# Mutating a minibinder against antitoxin HicB

The target is antitoxin HicB from Actinomycetes.

Target sequence: MTRHYKAEITREGRWWMIHIPELDALTQARRIDEINEMARSLIAISTGTPLAEVEVEVAGIVLPGVGDILAQAAHVEEIRHQAEEASRRAKNASEDCARALTKAGIPVRDIATLMHISPQRVSQLTASTP

Starting binder sequence: MKKRKKMRVAGPAQGSEEEMKKFLLRHAAKRLKVSEEELEAIYEGIFEDENGNYWLEVIFKIKE

All structures and outcomes here are computed predictions, untested by experiment.

## Round 1: D49P and N51S

Should D49P and N51S be made, recognition of the target is predicted to continue largely unaltered. In the binder's second strand, Asp49 grazes target Ser41 and Ile45, whereas proline makes no lasting contact. Loop residue Asn51 loses its hydrogen bond to target Glu37, and binder Arg4 its salt bridge to target Asp24. Neither bond appears essential. The starting design remains the incumbent.

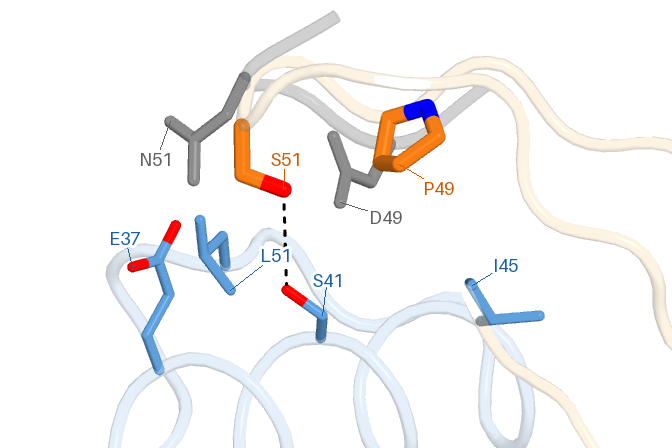
D49P and N51S near target Glu37, Ser41 and Ile45, with old side chains gray, new ones orange and target residues blue. In every panel, a dashed line is a polar contact in that particular model; some don't hold up in repeat predictions, and the text doesn't count them.

## Round 2: M7R

M7R is likely a major setback. Met7, in the binder's first strand, lightly touches target His19, Asp24 and Leu26; with arginine, the binder cannot be placed reliably. A charged group may be unwelcome beside that leucine, despite the nearby aspartate.

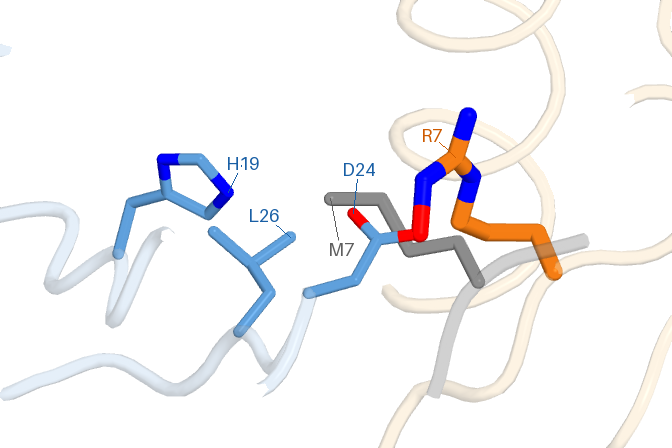
M7R beside target His19, Asp24 and Leu26.

## Round 3: V9F and M20D

According to the structural model, V9F with M20D decreases binding to the target. Beforehand, the binder's first-strand Val9 rests against target Leu26, and its helical Met20 skims target Gln28. The mutant's position is uncertain. Phenylalanine may crowd the strand, or aspartate may destabilize the helix, but their effects cannot be separated.

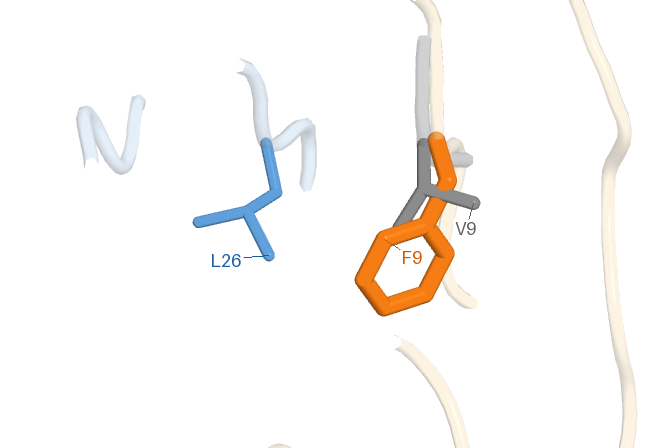
V9F beside target Leu26.

## Round 4: R8E and R31N

When R8E and R31N are applied, contact with the target should weaken sharply. Binder Arg8 pairs its backbone with target Asp24 and Leu26 and lies against Ala25 and Ser46. In the binder's helix, Arg31 forms a salt bridge with target Glu8 and a hydrogen bond with His19. No dependable complex emerges for the mutant, perhaps because so much lost positive charge ill suits an acidic surface.

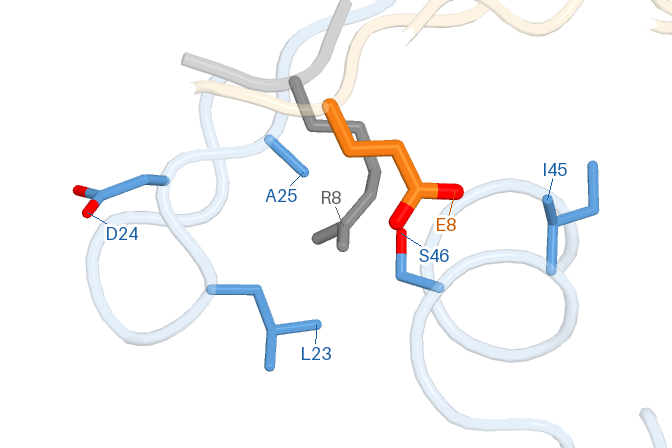
R8E near target Asp24, Ala25 and Ser46.

## Round 5: M7L and R31M

Should M7L and R31M be made, recognition of the target is expected to improve. Binder Leu7 settles against target Asp24 and Leu26, which methionine only brushed. Binder Met31 gives up arginine's polar bonds but contacts both His19 and Leu26 of the target.

Better nonpolar cover around target Leu26 plausibly outweighs those losses, along with the bonds lost from binder Arg4, His27 and Asn51. The double mutant becomes the incumbent.

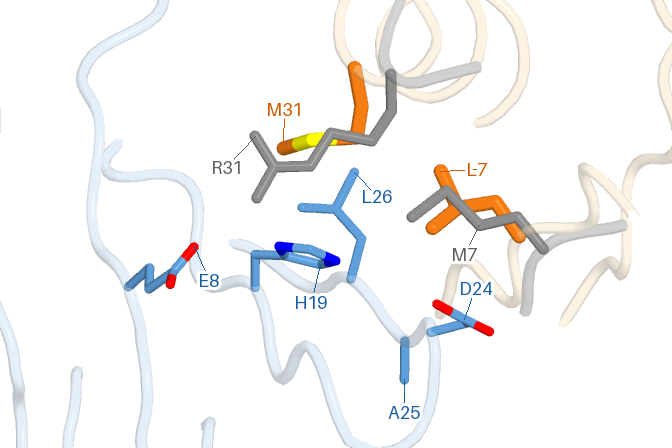
M7L and R31M among target Glu8, His19, Asp24 and Leu26.

## Round 6: R8I and P12F

R8I with P12F is likely a severe setback. In the incumbent's first strand, Arg8 adds a hydrogen bond with target Ser46 to its backbone pairing, and Pro12 sits against target Met38. The mutant has no trustworthy placement. Both variants lacking Arg8 fare badly, though each carries another mutation.

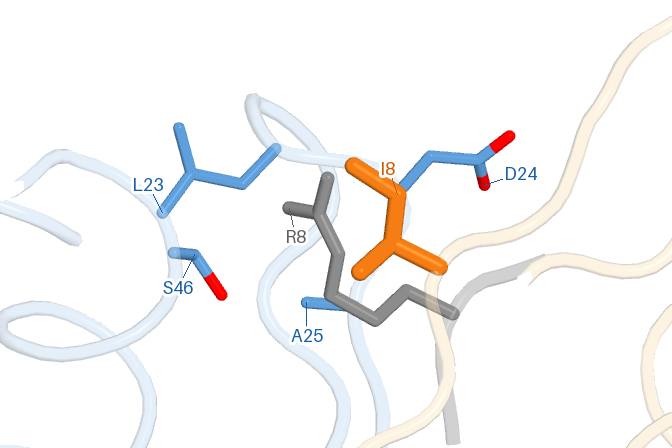
R8I near target Asp24, Ala25 and Ser46.

## Round 7: N51K

According to the structural model, N51K increases binding to the target. The incumbent's Asn51 only grazes target Glu37 and Leu51. Lysine, longer and positively charged, reaches from the loop to form a salt bridge with Glu37, the probable source of the gain. N51K is carried forward.

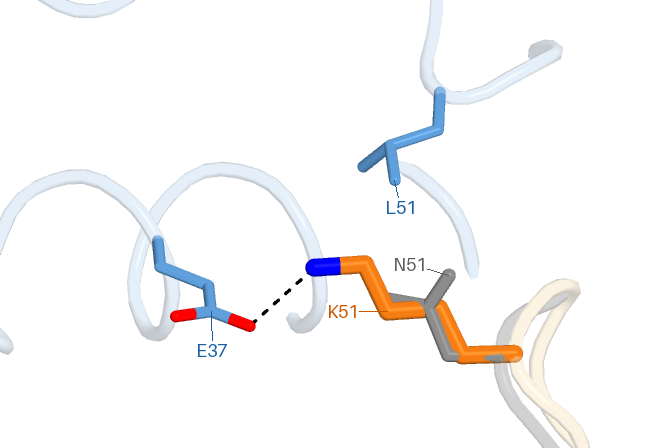
N51K near target Glu37 and Leu51.

## Round 8: K30R

When K30R is applied, contact with the target should weaken. At this position in the binder's helix, either residue lies against target Glu12 and forms a salt bridge with it. Binder His27 loses contact with target Gln28, but the local contacts do not explain the decline.

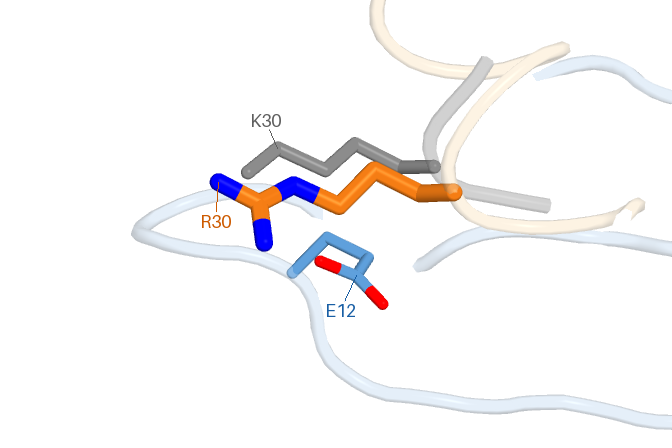
K30R beside target Glu12.

## Round 9: L7M

Should L7M be made, predicted recognition of the target will deteriorate greatly. The restored methionine still meets target Leu26, but binder Met31 no longer does, and binder His27 trades target Trp15 and Gln28 for Glu12. This reversion isolates the value of Leu7, whose branched shape may keep the neighboring helix properly seated.

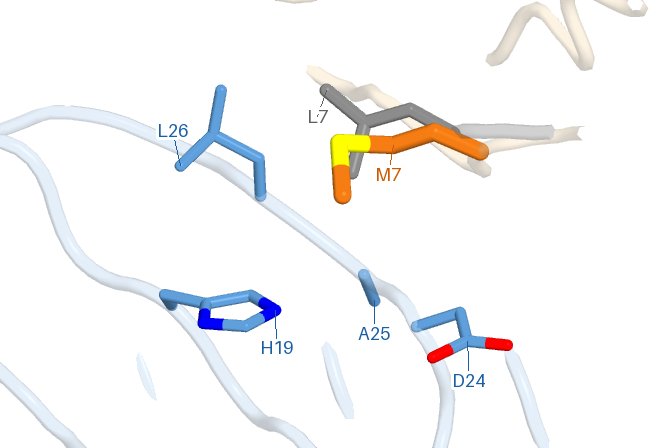
L7M near target His19, Asp24 and Leu26.

## Round 10: E50P

E50P is likely a setback. The binder's loop residue Glu50 contacts target Pro50 and Leu51 and hydrogen-bonds to the backbone of the latter. Proline retains only the packing against Leu51. Although binder Leu7 gains contact with target Ala25, the missing bond or a stiffer loop may cost more.

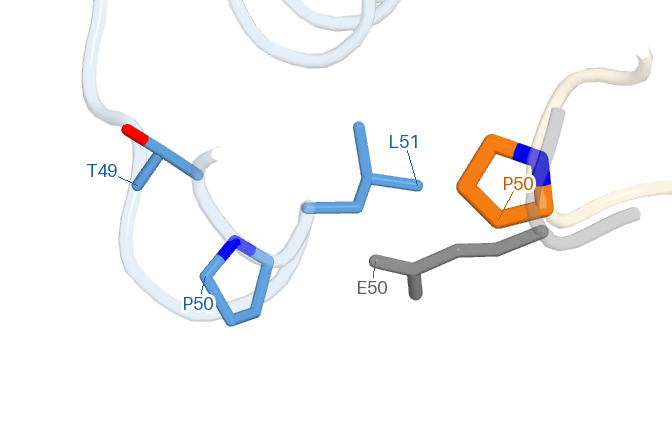
E50P beside target Thr49, Pro50 and Leu51.

## Round 11: V9T and K51F

According to the structural model, V9T with K51F greatly decreases binding, and the complex becomes uncertain. Threonine introduces a hydroxyl where binder Val9 meets nonpolar target Leu26, while phenylalanine cannot reproduce the salt bridge from binder Lys51 to target Glu37. Either mismatch could be responsible.

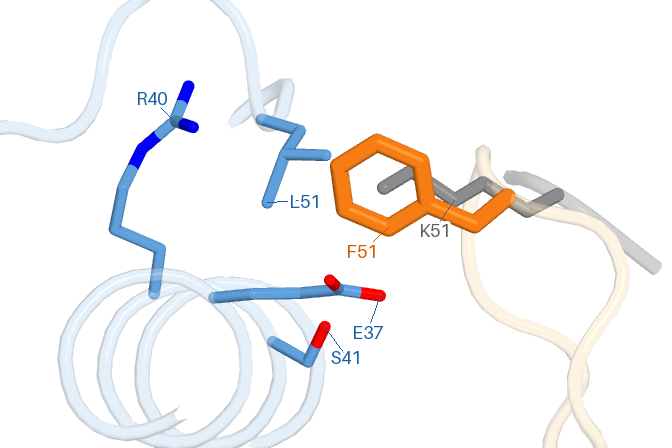
K51F near target Glu37, Arg40, Ser41 and Leu51.

## Round 12: H27G and M31N

When H27G and M31N are applied, contact with the target should persist at about the same strength. Binder His27 leans on target Trp15, Met17 and Gln28, whereas glycine scarcely reaches Met17 and Leu26. Asparagine preserves methionine's contacts with target His19 and Leu26. Elsewhere, binder Leu7 gains target Asp24 and Ala25, and binder Trp55 loses target Leu42.

The incumbent stays, but these helix positions seem tolerant. That asparagine is accepted here also casts suspicion on R8E in round 4.

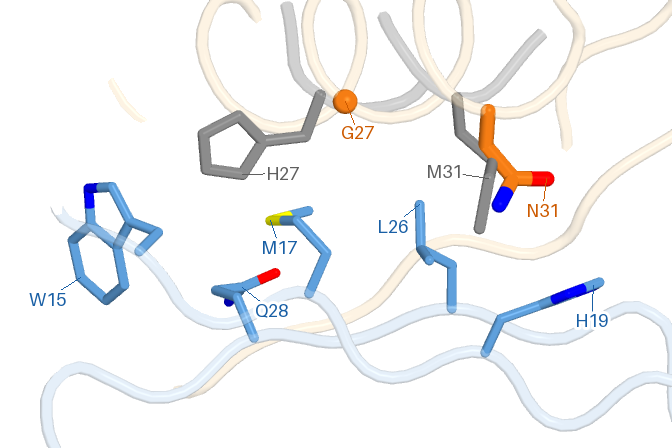
H27G and M31N facing target Trp15, Met17, His19, Leu26 and Gln28.

## Round 13: A10Q and F47W

Should A10Q and F47W be made, recognition of the target is expected to deteriorate markedly. Binder Ala10 hydrogen-bonds through its backbone to target Leu26 and Thr27, and second-strand Phe47 rests on target Ile45. The mutant finds no convincing position. Both replacements are larger, so crowding at either site is plausible.

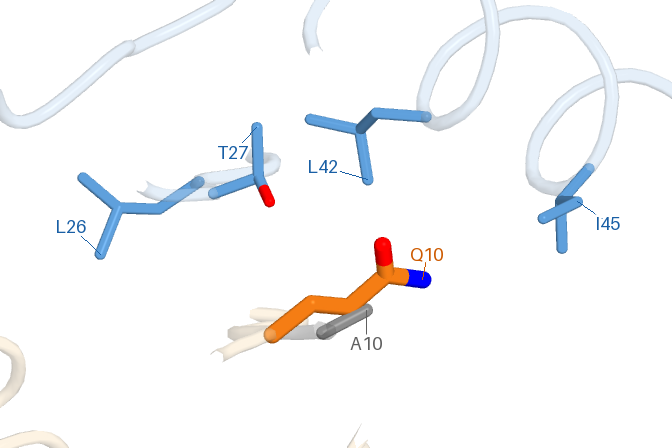
A10Q among target Leu26, Thr27, Leu42 and Ile45.

## Round 14: N53R and E57V

N53R with E57V is likely an improvement. Both lie in the binder's third strand. Asn53 has no stable partner, but arginine forms a salt bridge with target Glu37 and a hydrogen bond with Ser41. Binder position 57 merely exchanges a glancing contact with target Ser46 for one with Ile45, while binder His27, Asp49 and Glu50 shed some packing.

The new bonds are the readiest explanation, although valine's preference for strands may contribute. Both mutations enter the incumbent.

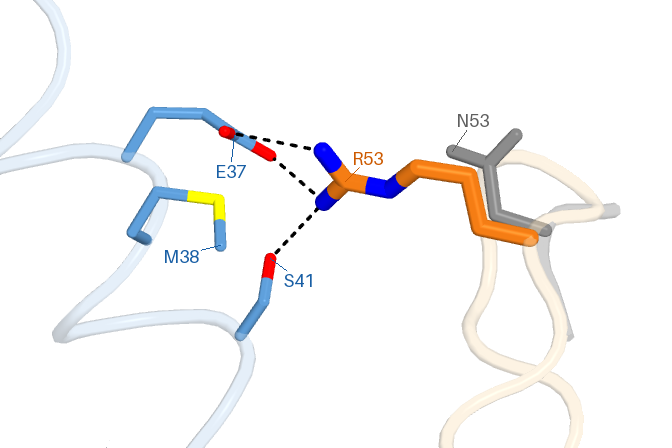
N53R near target Glu37, Met38 and Ser41.

## Round 15: V9L and V57I

According to the structural model, V9L with V57I strongly decreases binding. Binder Leu9 still meets target Leu26, Ile57 sits more fully against target Ile45, and the binder's Phe23 and His27 gain contacts. However, binder Leu7 leaves target Leu26, and binder Arg53 loses its bond to target Ser41. Even a little added bulk may displace more valuable interactions.

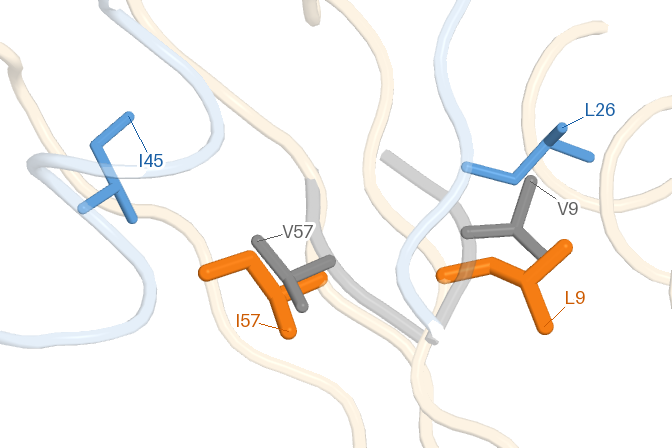
V9L and V57I with target Leu26 and Ile45.

## Round 16: K30R

When K30R is applied to the present incumbent, contact with the target should persist essentially unchanged. Arginine again preserves the packing and salt bridge with target Glu12. The contrast with round 8 suggests that its effect depends on the surrounding sequence, but it helps in neither setting, and lysine stays.

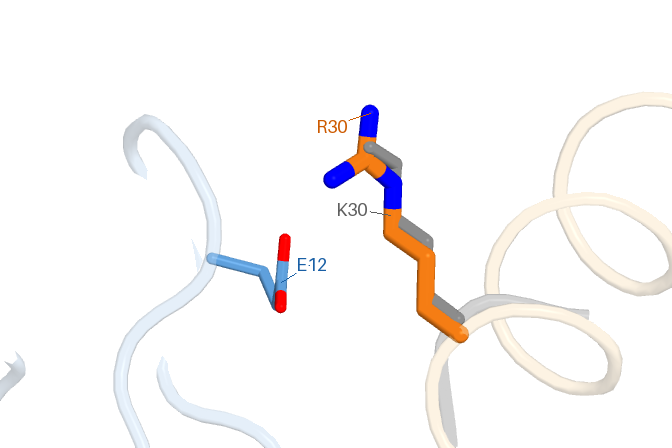
K30R next to target Glu12.

## Round 17: W55Y

Should W55Y be made, modelled recognition of the target will deteriorate steeply. From the binder's third strand, Trp55 spans Met38, Ser41, Leu42 and Ile45 on the target helix; tyrosine retains only Met38. Packing against target Glu12 also passes from binder Lys30 to His27. A single ring is probably too small to replace the broad indole.

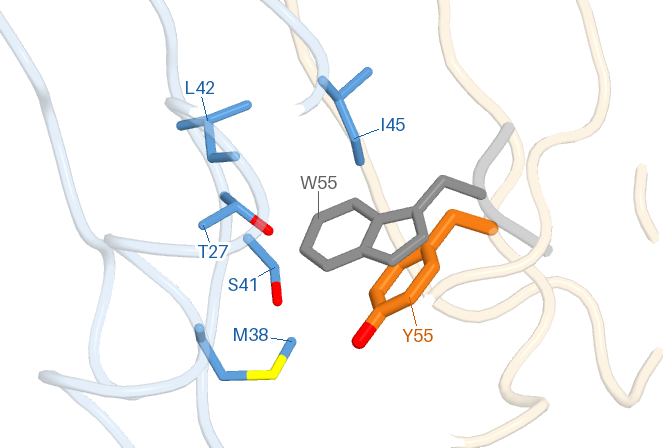
W55Y facing target Met38, Ser41, Leu42 and Ile45.

## The design with M7L, R31M, N51K, N53R and E57V

The best design is the incumbent from round 14, predicted to bind far better than the starting sequence, with a confidently modelled interface.

Final binder sequence: MKKRKKLRVAGPAQGSEEEMKKFLLRHAAKMLKVSEEELEAIYEGIFEDEKGRYWLVVIFKIKE

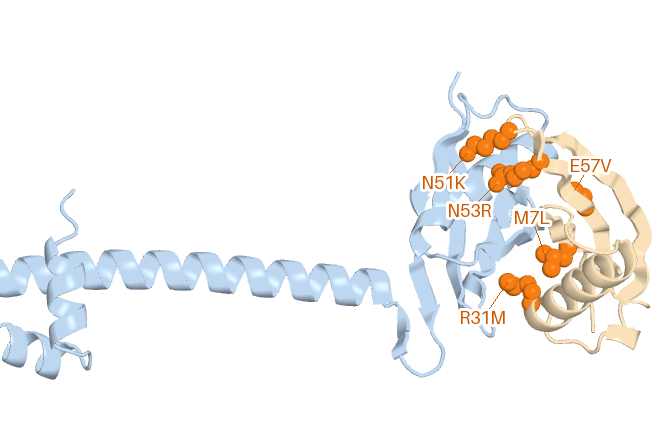
The final complex, with the target pale blue, the binder pale orange and side chains that differ from the start as orange spheres.

## What HicB wants from a binder

The predictions favor a binder strand whose backbone, at Arg8 and Ala10, pairs with the target strand from Asp24 to Thr27. Nonpolar binder side chains surround target Leu26: leucine at 7, valine at 9 and, less strictly, methionine at 31.

Against the target helix, they favor a broad tryptophan at binder position 55 and long, positive side chains at 51 and 53 that reach target Glu37. At the margins, binder Lys30 pairs with target Glu12, and binder Glu50 bonds to the backbone of target Leu51.

The clearest binder substitutions to avoid are methionine or arginine at 7, proline at 50 and tyrosine at 55. Replacing Arg8 or Val9, or enlarging Ala10 or Phe47, also looks unfavorable, although that evidence comes only from paired mutations.